Side-chain substitutions in a minibinder against a Knr4/Smi1-like protein

The starting design is an 84-residue minibinder that sits, mainly through its second and third helices, against a Knr4/Smi1-like domain-containing protein from Thermoactinomycetaceae.

Target sequence: MNDFSFLKKYVLPSEHVEAPPGQKHVFYPLNKREVEEAEQRLNRTFPKELREFYFQIGYGFLCNNQVSFTTRIMDLHSIADLILGEDFWEDYDLVDEIAERPHRFPFFELGNDSLIFLDLSQETSAGIHPVDYAGIIIADSIEEFVRKLDARENYYLFIEI

Starting design: GSNSVKIEVEKVGDEFILRVDVGGRKVTYRSRIRAELADQLAELLGTNREAQKNALKELYEAAKENIDAYKIYVILARRIKAAE

This is the structural model for those sequences.
Amino acid sequence: MNDFSFLKKYVLPSEHVEAPPGQKHVFYPLNKREVEEAEQRLNRTFPKELREFYFQIGYGFLCNNQVSFTTRIMDLHSIADLILGEDFWEDYDLVDEIAERPHRFPFFELGNDSLIFLDLSQETSAGIHPVDYAGIIIADSIEEFVRKLDARENYYLFIEI
Amino acid sequence: GSNSVKIEVEKVGDEFILRVDVGGRKVTYRSRIRAELADQLAELLGTNREAQKNALKELYEAAKENIDAYKIYVILARRIKAAE
């Protein structure tokens, strides 16, 4: 089981509680029903490690104390809307790009219209998938990804090929 | 057009401010609770599907740089979906 406990101090007690000013990361808790409802919409379960992140932490923002970008773990219904091409997403080329590459599972949004994916075609261990940004593996797991972001807020921009 | 939507989200002290322009009709909502703003916006949009889509798009675009807009977007999207 993945250990996301280092992020628990950033999880708000409920969605109605406001984050302290300047808090580095900001997460909103999810309950089991919310996860299951989104999985029912998709007719599949979320990847194991992402599902565990939602259960232990929730969804929300990493490095939220930056002015320029709001980088975030997407809420699971927004992932479902994106994958299914529902609502306003029908106007975005991103829906077609995702549909063309079903081995890539979107889970993290950058504030510049880019996504970071899990690469479901690979496993670094049972049920754990590497993290793909722009065709480059930037972490071996979501746990490693979020630990790297916690250590360096935009580390994915500086990965050497 | 008459279904155009422009949205601004601001936090001033303990309040969230949602400024909405739907087809030239300007409305401002204030609340300490983002979910109440999403509910008020849903009521303003009614069953106008095109305005609903435009509002979600505006909030999503604002959400790229605004955490409060993201929260309002998530709640509005779920409310609209639930009413269908």
């Amino acid at each position: 089981m993945n250990d996301f406990s280092f992020l628990k101090k950033y999880v708000l007690p409920s969605e109605h509680v406001e984050a302290p000013p300047g808090q580095k990361h900001v997460f909103y808790p999810l309950n089991k029903r919310e996860v299951e409802e989104a999985e029912q919409r998709l007719n599949r379960t979320f990847p194991k490690e992402l599902r565990e992140f939602y259960f232990q932490i929730g969804y929300g923002f990493l490095c939220n104390n930056q002015v320029s970008f709001t980088t975030r773990i997407m809420d699971l219904h927004s992932i479902a809307d994106l994958i299914l091409g529902e609502d306003f997403w029908e106007d975005y080329d991103l829906v077609d790009e995702i549909a063309e590459r079903p081995h890539r599972f979107p889970f993290f949004e950058l504030g510049n219209d880019s996504l970071i994916f899990l690469d479901l075609s690979q496993e670094t261990s049972a049920g754990i998938h590497p993290v793909d940004y722009a065709g480059i593996i930037i972490a071996d797991s979501i746990e490693e990804f979020v630990r790297k972001l916690d250590a360096r807020e935009n580390y994915y921009l500086f990965i050497e090929i | 057009g008459s279904n155009s939507v422009k949205i601004e989200v601001e936090k001033v002290g303990d309040e969230f401010i949602l400024r909405v322009d739907v087809g030239g009709r300007k409305v401002t909502y204030r609340s300490r609770i983002r979910a109440e703003l999403a509910d008020q916006l849903a009521e303003l949009l009614g069953t106008n599907r095109e305005a609903q889509k435009n509002a979600l798009k505006e909030l999503y675009e604002a959400a790229k740089e605004n955490i409060d807009a993201y929260k309002i977007y998530v709640i509005l999207a779920r409310r609209i979906k639930a009413a269908e």

On binder helix 2, L56, K57 and Y60 gather around target F88, while K53 and K64 form salt bridges with target E90 and D113. On helix 3, I67 and Y70 rest against target F61, and K71 and K81 pair with target E15 and E86. All structures and effects described here come from computation, with no experimental measurement. Each mutant is built from and compared with the reference, the best design so far.

1. R49->K and Y60->V in helix 2, with R78->L in helix 3, rank worse than the starting design. The mutant cannot be placed reliably on the target. Neither arginine has a steady partner in the reference, whereas Y60 lies against target F88 and W89 and hydrogen-bonds to E109. Losing that ring is a plausible cause, though it is not tested alone.

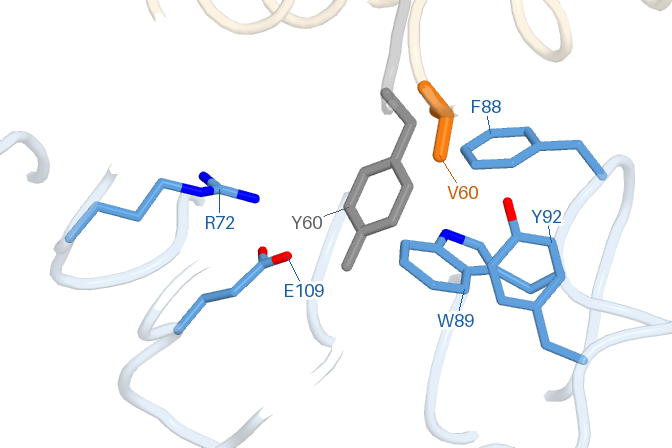
Y60->V near target F88, W89 and E109, with the old side chain gray, the new one orange and target residues blue. Here and below, any dashes link polar atoms that lie close in one sampled model; some don't hold up in repeat predictions, and the text doesn't count them.

2. Y70->M in helix 3 scores far above the reference and is carried forward. The tyrosine contacts target Y59, F61 and R72 and hydrogen-bonds to D75. Methionine gives up the hydrogen bonding and settles against target F61, T70 and R72, while binder D39 and Y60 gain hydrogen bonds to target H16 and D113. A flexible, nonpolar chain probably fits here more easily than a rigid ring, letting other parts of the interface close up.

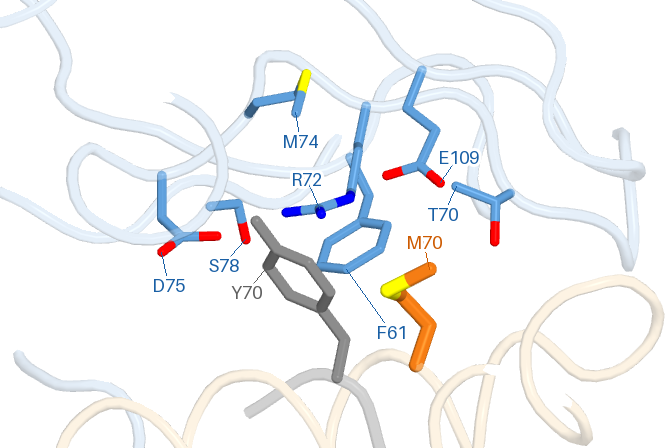
Y70->M among target F61, T70, R72 and D75.

3. F16->Y in strand 2 leaves predicted affinity about the same, and the reference stays. Either ring only grazes target E18, so the added hydroxyl appears to have little to act on.

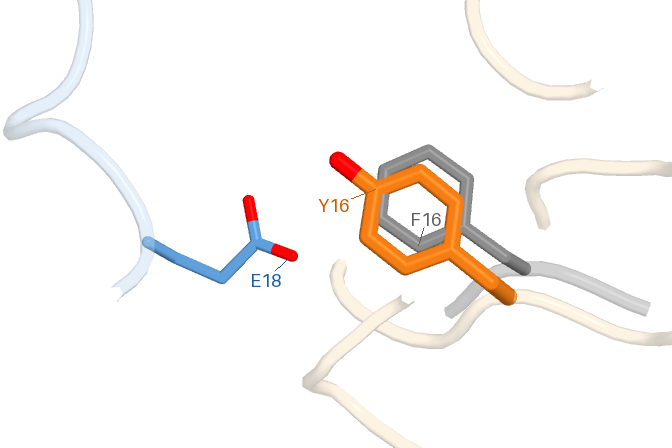
F16->Y beside target E18.

4. With K53->V in helix 2 and Y73->I in helix 3, computed binding goes down. Valine keeps the lysine's contact with target F88, but isoleucine loses the one made by the tyrosine. That loss may explain the result, although both new residues are also β-branched, a shape that helices generally accommodate poorly.

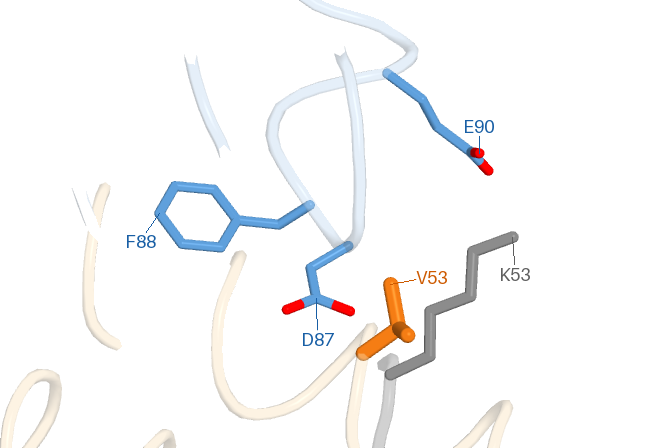
K53->V near target D87, F88 and E90.

5. Y73->F in helix 3, together with E84->Q at the C-terminus, is computed to be favorable, and this mutant becomes the reference. Phenylalanine preserves the contact with target F88, which evidently needs no hydroxyl. E84 has no steady partner, and glutamine only brushes target D87, but removing a negative charge may help near an acidic loop. Binder R78 also gains a salt bridge to target D75. Neither substitution can be credited separately.

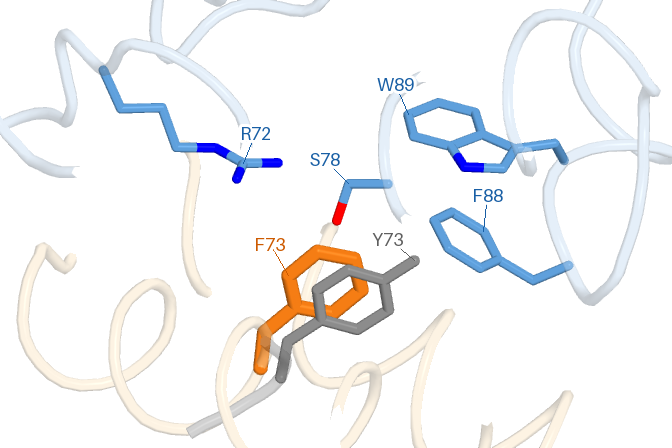
Y73->F near target R72, F88 and W89.

6. R49->N in helix 2 and K71->S in helix 3 score below the reference. Position 49 has no steady contact before or after. Serine still touches target F61 but lacks the lysine's hydrogen bond to target N64. Further along the helix, binder R78 loses its packing against target E15, Y59 and D75, so the cost may be indirect.

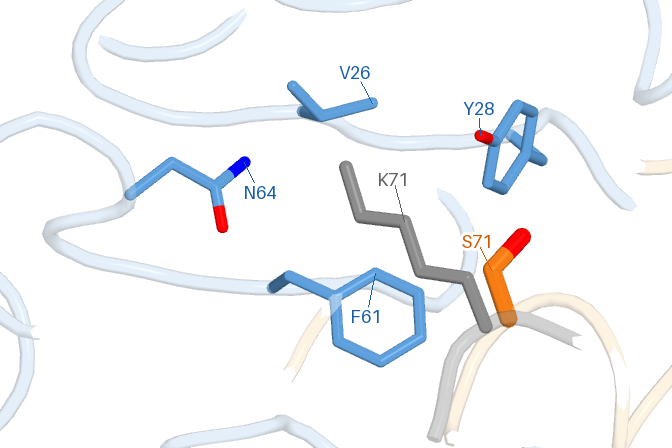
K71->S near target Y28, F61 and N64.

7. For E61->Q in helix 2 with M70->R and R78->Q in helix 3, predicted affinity is far lower. Position 61 keeps its hydrogen bond to target Y92. Arginine at 70 gains a salt bridge to target E109 but brings positive charge close to target R72. Glutamine at 78 retains a hydrogen bond to target Y59 while losing the salt bridges to E15, E34 and D75. Repulsion and lost charge pairing could both contribute.

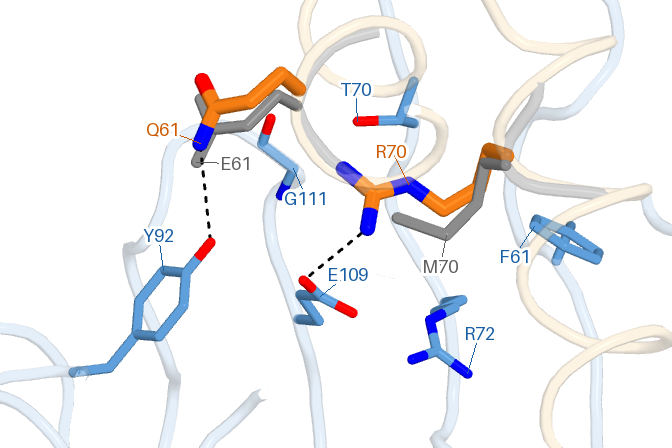
M70->R and E61->Q with target F61, R72, Y92 and E109.

8. I33->H in a binder loop, combined with L56->I and Y60->N in helix 2, ranks far worse. In the reference, I33 contacts target H16 and E18, L56 contacts target F88, and Y60 lies among target F88, W89 and Y92. No dependable bound arrangement emerges for the mutant, perhaps because packing is disturbed at separate patches at once.

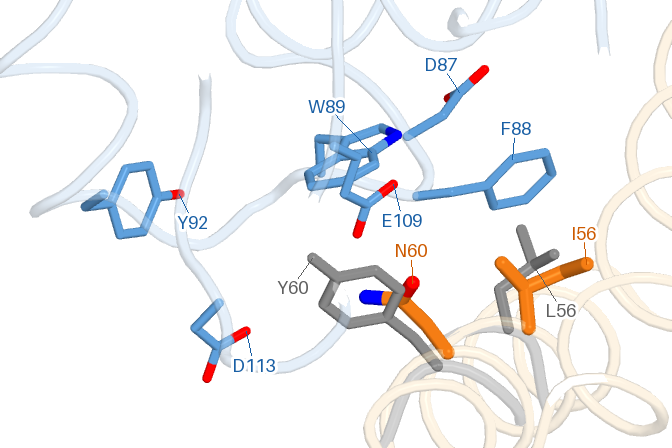
Y60->N and L56->I with target F88, W89, Y92 and E109.

9. R78->Y in helix 3 and Q84->N at the C-terminus score about level with the reference, which is retained. Tyrosine forfeits the arginine's salt bridges but lies against target E15, D75 and H77 and hydrogen-bonds to D75. Asparagine loses only a glancing contact with target D87. The ring's contacts, or a new salt bridge from binder K53 to target D91, may make up the difference.

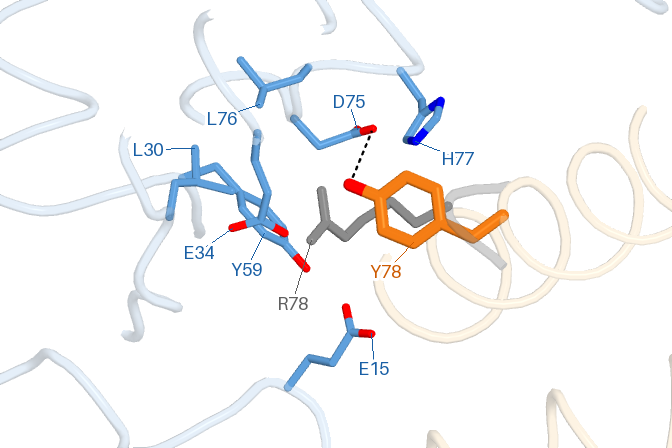
R78->Y near target E15, E34, D75 and H77.

10. Y60->N alone, in helix 2, is computed to be unfavorable. Asparagine still touches target F88 and hydrogen-bonds to D113, but it no longer reaches W89, Y92 or E109. A small polar group apparently cannot stand in for the ring in this aromatic cluster. The drop is smaller than in mutant 8, suggesting that I33->H, L56->I or both add to the cost there.

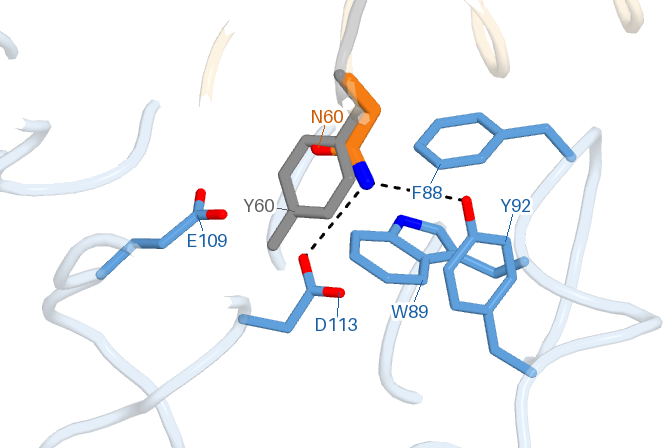
Y60->N among target F88, W89, Y92, E109 and D113.

11. F16->M in strand 2, with the loop substitutions I33->V and N66->Q, ranks worse. Positions 16 and 66 lose marginal contacts with target E18 and S68, and valine keeps the isoleucine's partners, target H16 and E18. These local changes explain little, though binder R78 also loses its salt bridge to target D75.

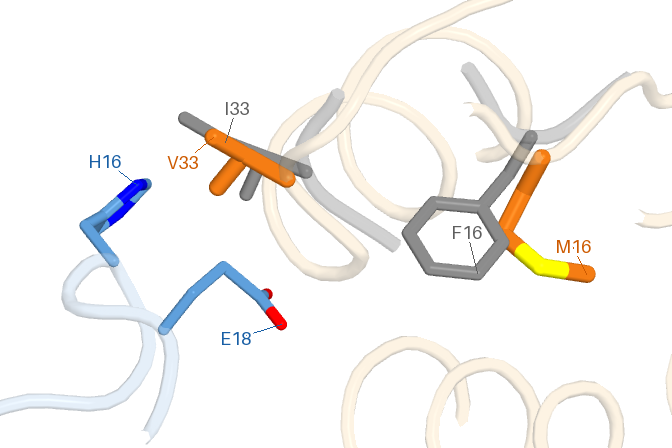
I33->V and F16->M beside target H16 and E18.

12. When M70->Y and V74->D are combined in helix 3, computed binding goes down sharply. Tyrosine keeps the methionine's packing partners and adds hydrogen bonds to target R72 and E109, yet it reverses the favorable change of mutant 2. Aspartate trades the valine's packing against target Y59 and R72 for a salt bridge to R72, and lands near the acidic target residues E15 and D75. Charge repulsion probably compounds a poorer fit at position 70.

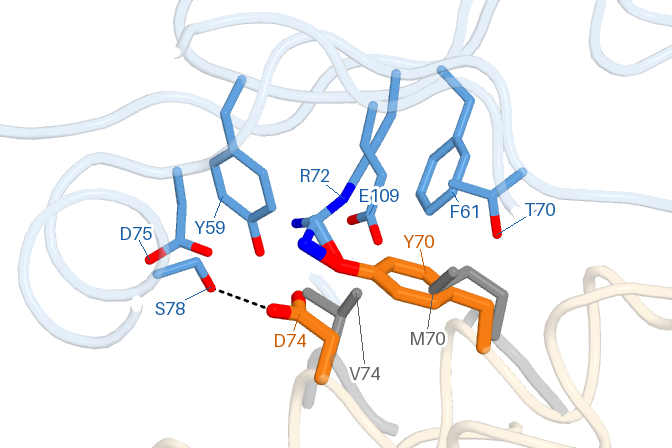
M70->Y and V74->D with target Y59, F61, R72 and D75.

13. A63->Y in helix 2, N66->S in the following loop and R78->Y in helix 3 score far below the reference. Position 63 loses its light touch on target T70, and serine only skims target S68 and T70. Y78 now contacts just target H77, with nothing replacing the arginine's links to E15, E34 and D75. Since R78->Y is tolerated in mutant 9, the accompanying substitutions are suspect, perhaps through the added bulk at 63.

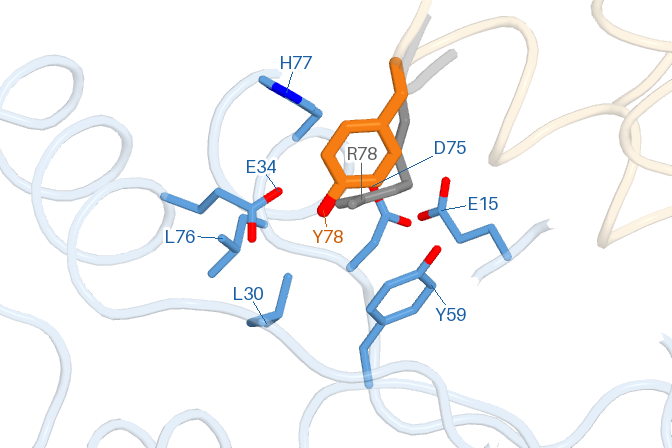
R78->Y with target E15, Y59, D75 and H77.

14. K71->L, F73->L and R78->L, all in helix 3, are computed to be strongly unfavorable. The model gives no trustworthy placement, so the new contacts are unknown. Leucine cannot reproduce the hydrogen bond from K71 to target N64, the aromatic contact of F73 with target F88, or the salt bridges of R78. Which loss matters is unresolved.

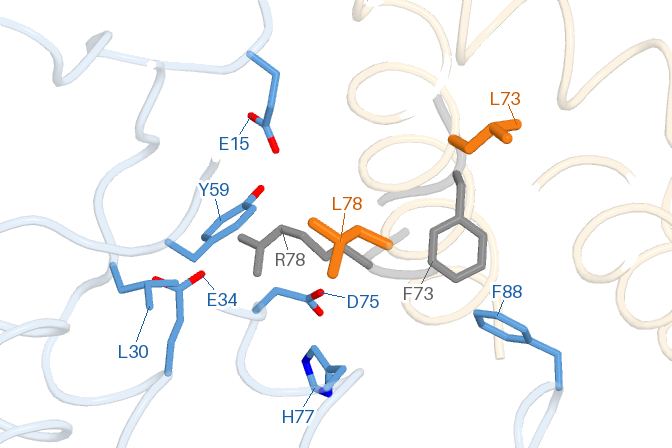
R78->L and F73->L with target E15, E34, D75 and F88.

15. With K57->R in helix 2 and K71->P and I75->F in helix 3, predicted affinity is higher, and all three pass into the reference. Arginine keeps the contact with target F88 and the salt bridge to D91, though not the contact with Y92. Proline stays against target F61 without the hydrogen bond to N64, and its place early in the helix may make it tolerable. Phenylalanine keeps target E15 and also reaches Y28, while binder R79 gains a salt bridge to E15. These additions may underlie the gain, but no substitution is isolated.

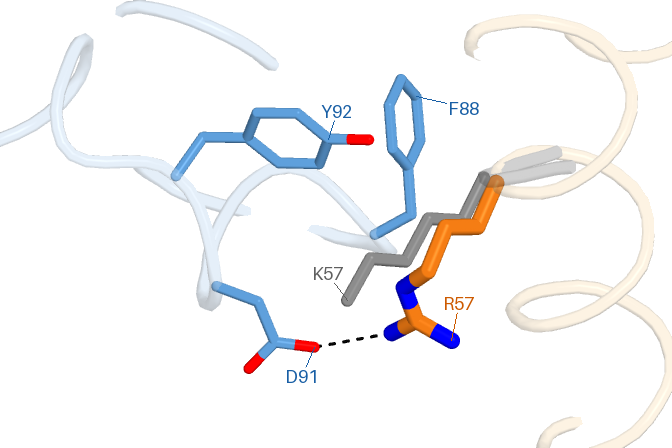
K57->R near target F88, D91 and Y92.

16. Y60->F in helix 2 and R78->N in helix 3 rank worse, leaving the reference unchanged. Phenylalanine still lies against target F88, W89 and E109, but loses Y92 and the hydrogen bonds to E109 and D113. Asparagine touches only target H77, in place of the arginine's salt bridges and its hydrogen bond to target Y59. Either loss of polar contacts could be responsible.

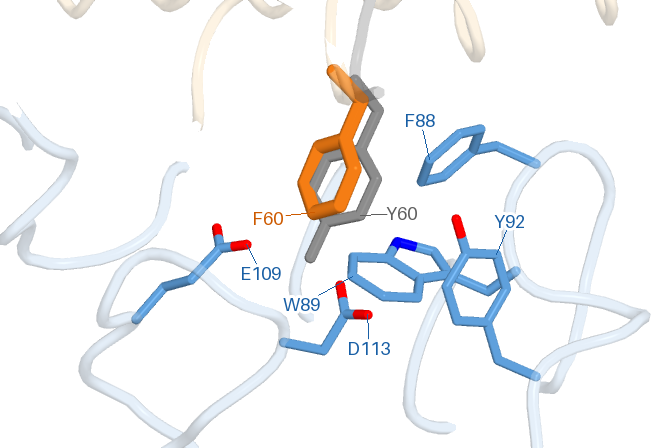
Y60->F among target F88, W89, Y92, E109 and D113.

The best design overall is mutant 15, which ranks far better than the start and has a confidently predicted interface. It carries K57->R, Y70->M, K71->P, Y73->F, I75->F and E84->Q.

Final design: GSNSVKIEVEKVGDEFILRVDVGGRKVTYRSRIRAELADQLAELLGTNREAQKNALRELYEAAKENIDAMPIFVFLARRIKAAQ

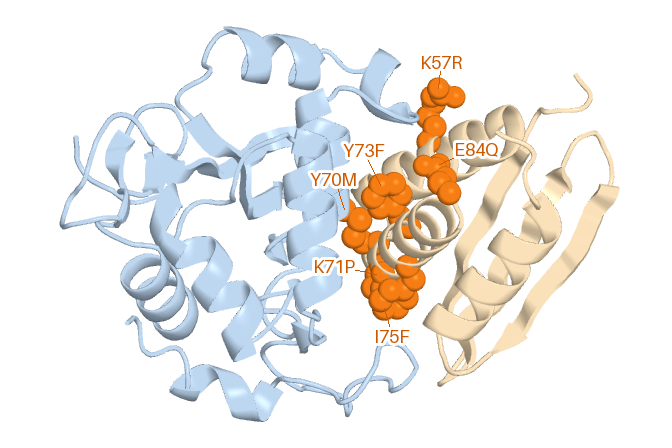
The whole final complex, with the target pale blue, the binder pale orange and side chains that differ from the start as orange spheres.

The predictions favor a binder that covers two aromatic patches on this target. Around target F88, W89 and Y92, they favor tyrosine at binder position 60, which supplies both a ring for packing and a hydroxyl for target E109 and D113, supported by binder L56 and an aromatic residue at 73. Beside target F61, they favor flexible, nonpolar methionine at binder position 70, the clearest single gain, with valine at 74. Binder R57, P71, F75 and Q84 belong to the best design but are supported only in combination.

Around these patches the target is largely acidic, and the best design meets it with basic residues at 57, 64, 78, 79 and 81, although tyrosine can serve at 78 in one setting. The predictions argue against a small residue at binder position 60. With less certainty, because the evidence comes from combined substitutions, they also argue against positive charge at 70, negative charge at 74, bulk at 63, aliphatic residues at 73, and leucine or an amide side chain at 78.